User: An aspartate on one of the target's helices meets both CDR1 and CDR3 of this nanobody. The target is a bacterial TfoX N-terminal domain-containing protein, possibly just one domain of it.

Target sequence: MAYSEDIATHIRQALAHLPDVEEKKMFGGLAFMVNNKMCMTANANRMMCRIDPALHEEALQREGCTTVVMKGREYRGYVYIHADSLKTPADFDYWVSLAVDFNEKIKDA

Starting nanobody: DVQLVESGGGLVQPGGSLRLSCAASESILRIYTLAWYRQGPGEQRELVAVITRGGSTSYADSVKGRFTISRDNAKNMVYLLMSNLRPEDTAVYYCNRASWEPWGQGTQVTVSS

Here is the predicted structure of the unmutated complex.
């Protein structure tokens, strides 16, 4: 499966300061595993983020954000952000921050 | 872990302003999201505002244009500047990492004539 090298590069740079980051092909793209848990994924025209489910509805208010649906099932806490909504470093900062913070919350779970 | 202690609440008239403070026991530089929540009488706790380490913010519709969240990483402080307060803003306000446990004691804000 192809994925956006531009999105992958931004995620890689944003996570460069973290220990224990692995890149794996999964979820139809390039997944960034942090603390052995999926954190973010670069896809062809969007980015997947795993965020705190309690923030899901708030996250959906931002442009380009949609719920991940797999096999007809919605996954609370998993969102796609369309590439058209990832144009500036600040756009990435918001999503990277939510995903990294949630990953830290669940790292020992 | 980091403990967050809320302060600055009080009794204020409608239309008034307050600034809430949240003091951290340790550096907040490693904390990527910080938030204010509130819980009114008999209500569930609701998210009010979020700020990221990079300064991006998000607000509940009910407070947009009236409340401002900020963080001072050097002082390990998070703030909520509340303006044009309404009786409906009456609640206990909590500062926390986004939905993390445990919650602090909060600080009471009462908006009444």

How are the substitutions judged?

Advisor: Each step is compared with the baseline, the best design so far. All structures and binding effects are computed from modelled interfaces, not measured. Numbering is sequential along each chain, so that aspartate is Asp101.

User: Binder Ala98, in CDR3, rests against target Leu55. Does A98N cost any binding?

Advisor: Yes, a large loss is predicted, and no reliable pose emerges. A larger, polar amide may fit poorly beside that leucine.

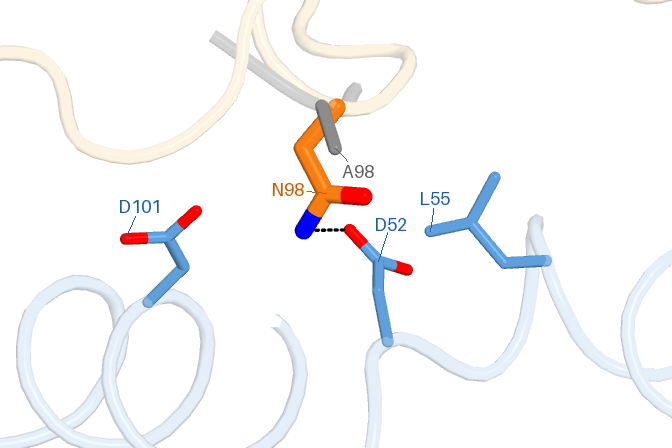
A98N near target Asp52, Leu55 and Asp101, with the old side chain gray, the new one orange and the target blue. The close-ups each come from a single predicted structure, whose polar contacts are dashed; the description keeps to bonds found in a majority of the models.

User: Next come R30D, Y32D and Y59R. Binder Tyr32, in CDR1, hydrogen-bonds to target His17 and lies against Ser97 and Val100. Binder Arg30 has no stable contact, and Tyr59 grazes target Glu58 and Gln61. Is this bad news?

Advisor: Yes, very bad news in the prediction, with no trustworthy placement. Swapping a contacting ring for a charge near target Asp101 could contribute, but the substitutions aren't separated.

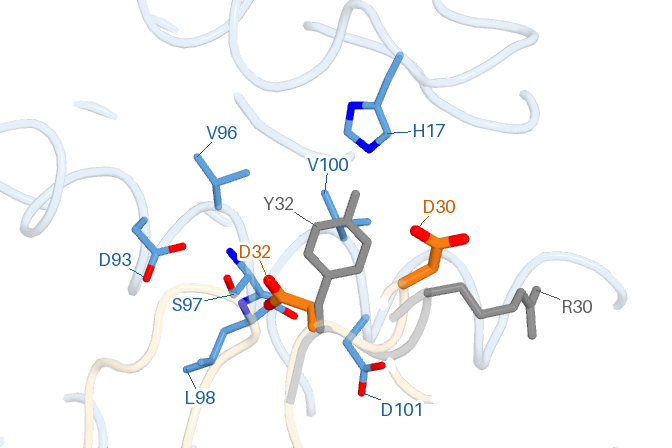
Y32D and R30D, overlaid on the earlier pose, near target His17, Ser97, Val100 and Asp101.

User: Are Y32G, G54D and R97F likely to reinforce the interaction? Besides binder Tyr32, they replace Gly54, which brushes target Asp93, and Arg97, which salt-bridges target Asp101.

Advisor: No, it is likely much undermined, and the pose is uncertain. Losing the ring, losing the salt bridge and bringing two acids together are all plausible causes.

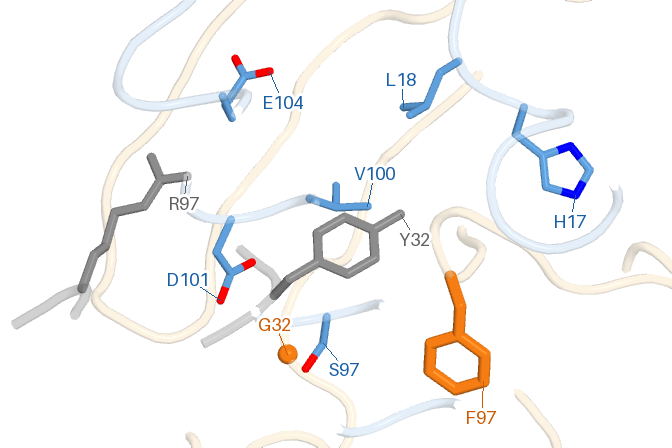
Y32G and R97F near target His17, Val100 and Asp101.

User: Binder Thr33 touches target Ser97 and Leu98 and hydrogen-bonds to Asp101. Binder Thr52, in CDR2, hydrogen-bonds to target Asp93 and touches Tyr94 and Ser97. Binder Trp100 hydrogen-bonds to target Asp101 and leans on Glu104 and Lys105. Briefly: T33V, T52V, W100R and binding?

Advisor: They greatly improve predicted binding, giving a new baseline. Both valines keep the packing without the hydrogen bonds. Binder Arg100 salt-bridges target Asp101, hydrogen-bonds to its backbone and touches Lys105, while binder Arg97 and Ala98 lose their earlier contacts. Valine may suit the surface around target Tyr94 and Leu98, and arginine complements the acid, but none can be credited alone.

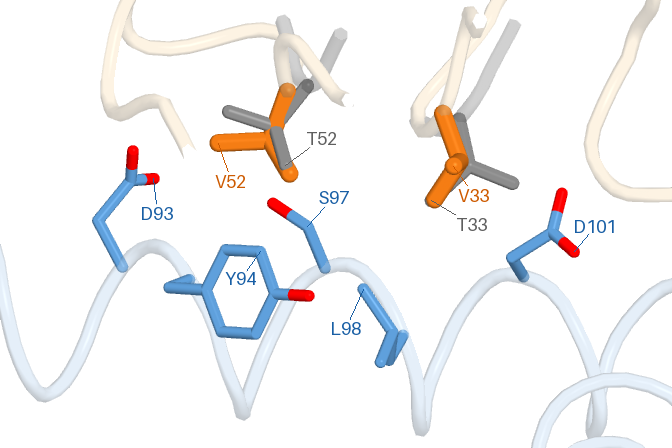
T52V and T33V against target Asp93, Tyr94, Ser97, Leu98 and Asp101.

User: Binder Gly54 and Gly55 skim target Asp93, and binder Ser99 skims target Ala54 and Lys105. Do G54Y, G55V and S99E cost anything?

Advisor: Yes, much predicted binding is lost, and no dependable pose appears. The glycines may permit a tight turn, or glutamate may be unwelcome near this acidic surface.

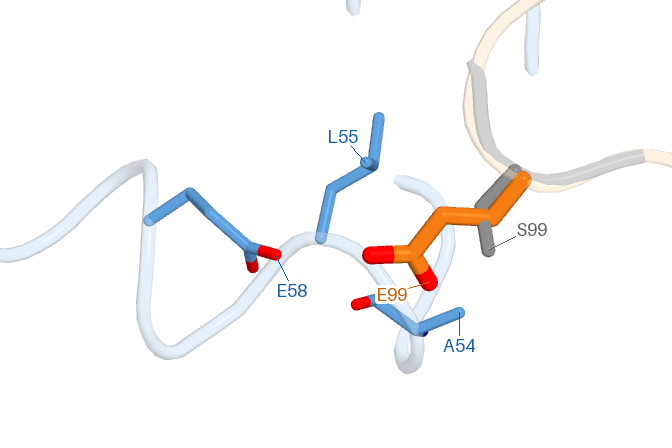
S99E, overlaid on the earlier pose, near target Ala54, Leu55 and Glu58.

User: Binder Tyr32 bonds to target His17 and now touches Ser97, Val100 and Asp101. Is Y32F bad news?

Advisor: Yes, predicted binding weakens. Phenylalanine still meets target Ser97 and Val100, but the other contacts go. The missing hydroxyl is the likely cause.

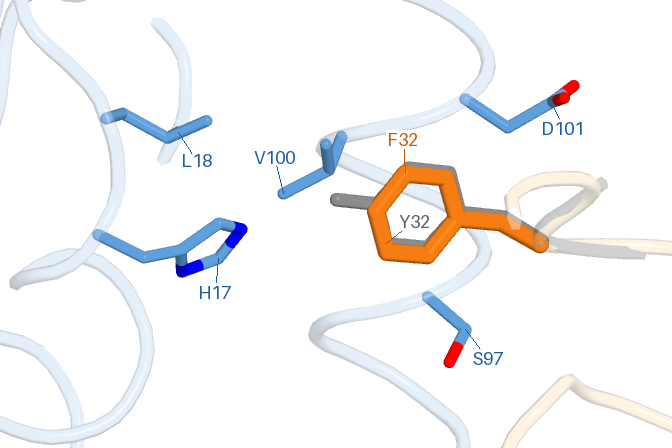
Y32F near target His17, Ser97, Val100 and Asp101.

User: Y32R, G54Y and R100Q replace the binder's partner for target His17, its glycine by Asp93 and its salt bridge to Asp101. Is reinforcement likely?

Advisor: No, the interaction is likely undermined. Binder Arg32 touches only target Val100, and binder Gln100 only target Lys105. The new tyrosine rests on target Asp93, apparently too little to offset the lost polar bonds.

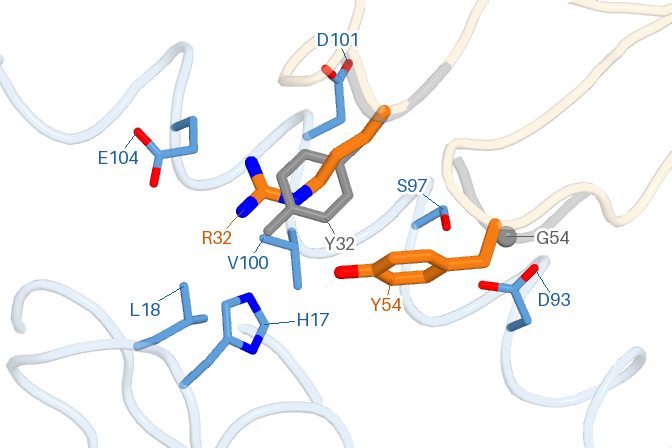
Y32R and G54Y near target His17, Asp93 and Val100.

User: Binder Val50 only just reaches target Tyr94. Briefly: V50L and binding?

Advisor: It improves predicted binding and joins the baseline. Leucine lightly touches target Leu55 and Tyr94. Binder Ser58 gains packing and a hydrogen bond with target Glu58, while binder Ser56 loses a bond to target Ala90's backbone. The longer side chain may settle CDR2 differently, since its own contacts explain little.

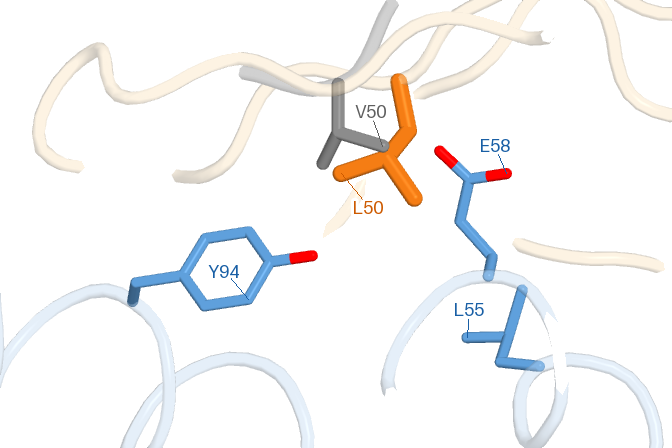
V50L near target Leu55, Glu58 and Tyr94.

User: Binder Tyr32 now touches target Glu104 alongside His17, Ser97 and Val100. Binder Ser56 rests on target Tyr94, and binder Tyr59's backbone bonds to target Glu58. Do Y32S, S56L and Y59S cost binding?

Advisor: Yes, heavily, in the prediction. Binder Leu56 adds contact with target Ala90, and the backbone bond at 59 survives. However, binder Ser32 reaches only target Ser97 and Asp101, and binder Ser99 loses its backbone bond to target Lys105. Losing the ring at 32 probably contributes.

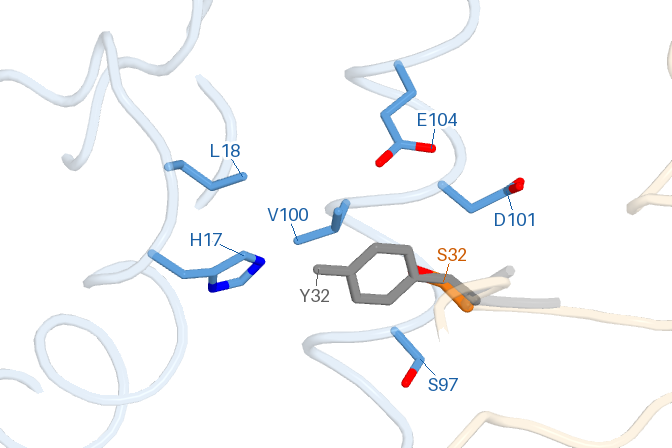
Y32S near target His17, Ser97, Val100 and Asp101.

User: Are Y32K, V33L and G54R bad news? Besides binder Tyr32, they replace Val33, against target Leu98 and Asp101, and Gly54, now backbone-bonded to target Asp93.

Advisor: Yes, predicted binding falls sharply, without a credible pose. Lysine cannot reproduce the ring, and the other substitutions may crowd the target's helix.

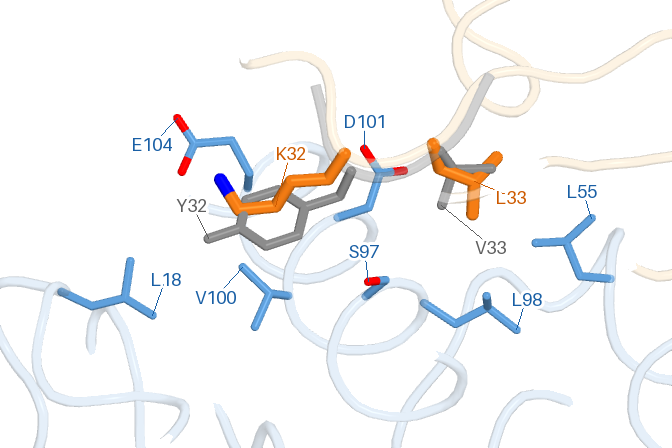
Y32K and V33L near target Ser97, Leu98, Val100 and Asp101.

User: Binder Thr57 hydrogen-bonds through its backbone to target Arg62. Is T57V likely to reinforce the interaction?

Advisor: No, it is likely left as is, so threonine stays. Valine keeps the bond, which presumably depends little on this side chain.

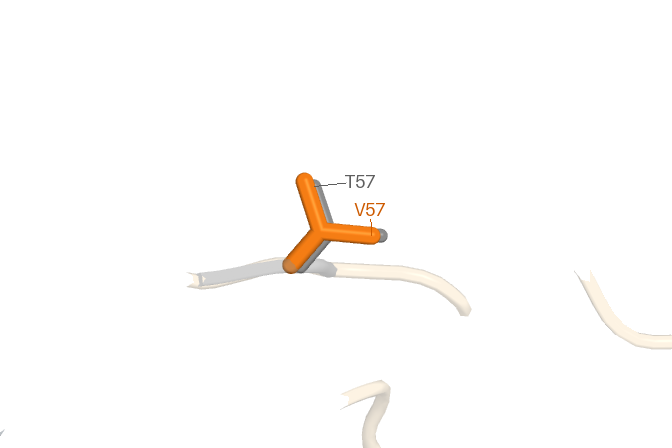
T57V, with no target residue close enough to draw.

User: Binder Val52 sits against target Tyr94 and Ser97. Briefly: V52L and binding?

Advisor: It severely impairs predicted binding, leaving no convincing pose. Both threonine and valine fit here, so the space seems to suit a short, beta-branched side chain.

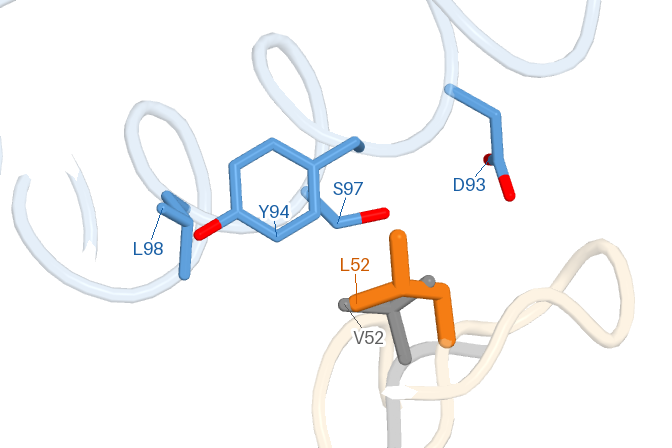
V52L near target Asp93, Tyr94, Ser97 and Leu98.

User: Binder Ser58 touches and hydrogen-bonds to target Glu58. Does S58Q cost anything?

Advisor: No cost; predicted binding holds, and the baseline keeps serine. Glutamine bonds to target Gln61 and Arg62 and touches Glu58 and Tyr94, which binder Leu50 also meets more closely. But the hydrogen bonds from binder positions 58 and 59 to target Glu58 disappear, so gains and losses may cancel.

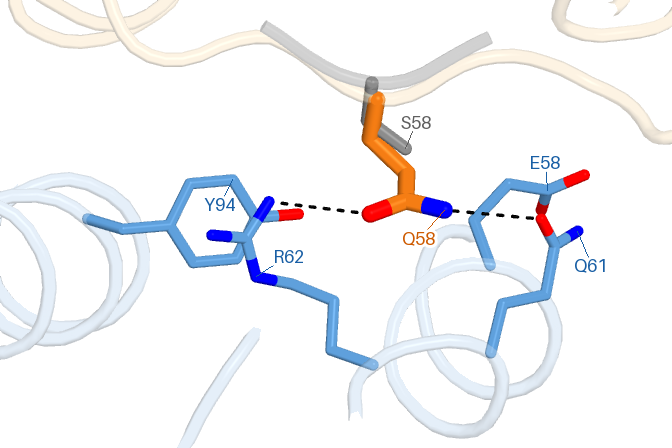
S58Q among target Glu58, Gln61, Arg62 and Tyr94.

User: Binder Arg53 lightly brushes target His17, Asp93 and Ser97. Is R53H bad news?

Advisor: Yes, weaker binding is expected. Histidine still grazes target Asp93 and Ser97 but misses His17. Such faint contacts explain little, though arginine's charge may help near the acid.

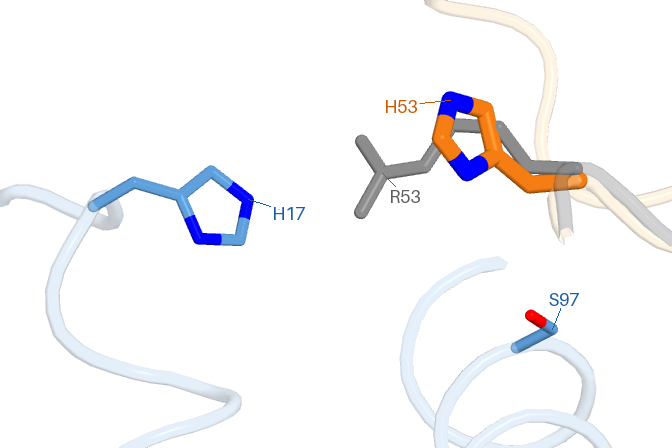
R53H near target His17 and Ser97.

User: Binder Leu50 skims target Leu55 and Tyr94, while the backbones of binder Thr57 and Ser99 bond to target Arg62 and Lys105, respectively. Are L50K, T57F and S99N likely to reinforce things?

Advisor: No, binding is likely much undermined. The nanobody adopts a different pose: its Lys50 salt-bridges target Asp93, its Asn99 backbone bonds to target Arg62, and its Phe57 has no stable contact. A charge beside the nonpolar patch may disfavor the earlier pose.

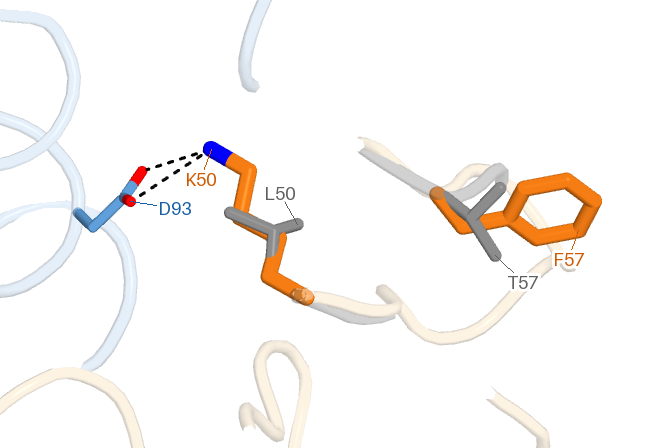
L50K and T57F with target Asp93, the old binder overlaid on the new pose.

User: On this baseline, binder Tyr32 bonds to target His17 and touches Ser97, Val100 and Glu104. Briefly: Y32F and binding?

Advisor: It impairs predicted binding again. This time the packing all survives and only the hydrogen bond goes, which points more firmly to the hydroxyl.

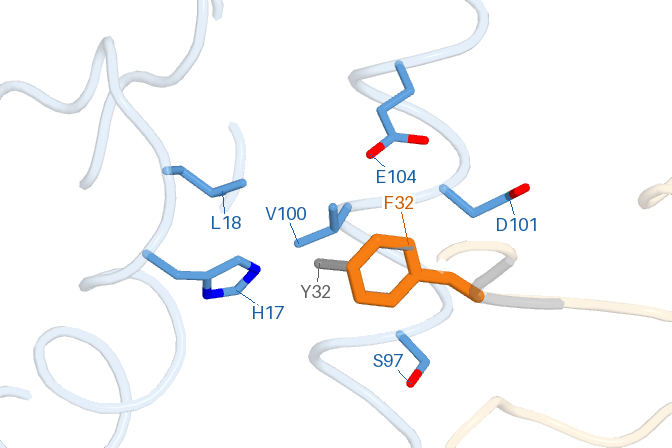
Y32F near target His17, Ser97, Val100 and Glu104.

User: L50V, G54S and R100W replace the binder's leucine near target Leu55, its glycine bonded to Asp93 and its arginine paired with Asp101. Do they cost binding?

Advisor: Yes, a large loss is predicted. None of the new residues holds a stable contact, and the binder also loses contacts with target Arg62, Tyr94 and Glu104. Undoing earlier substitutions probably contributes, though the serine may too.

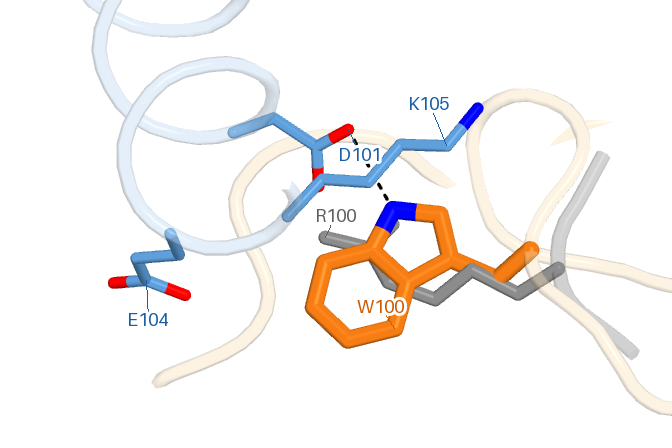
R100W near target Asp101, Glu104 and Lys105.

User: Which design is best overall, and what does this target want?

Advisor: The best carries T33V, V50L, T52V and W100R. Its modelled interface is confident, and its predicted binding is far better than at the start.

Final sequence: DVQLVESGGGLVQPGGSLRLSCAASESILRIYVLAWYRQGPGEQRELVALIVRGGSTSYADSVKGRFTISRDNAKNMVYLLMSNLRPEDTAVYYCNRASREPWGQGTQVTVSS

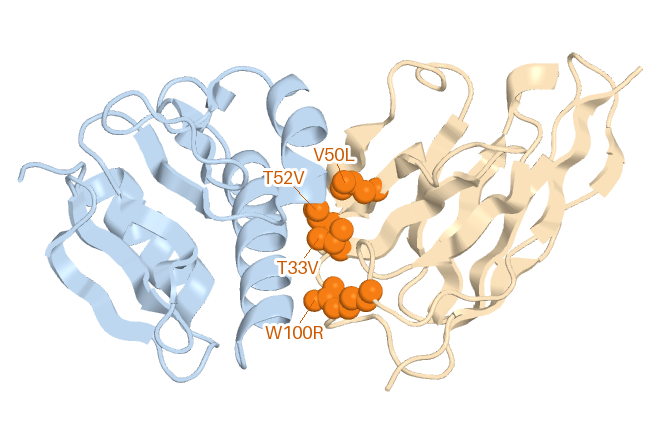
The whole final complex, with the target pale blue, the binder pale orange and the substituted side chains as orange spheres.

The predictions favor tyrosine at binder position 32, with its ring on target Ser97 and Val100 and its hydroxyl reaching His17. They favor leucine at binder 50 and arginine at 53. As a group, they also favor valines at binder 33 and 52, against target Leu98 and Tyr94, with arginine at binder 100 pairing with target Asp101.

Backbone bonds from binder positions 54, 57, 59, 98 and 99 support the interface, while 57 tolerates valine and 58 glutamine. The predictions argue against replacing binder Tyr32, lengthening Val52 to leucine or putting asparagine at 98. Binder Gly54 is also safest kept, although it is only ever replaced alongside other substitutions.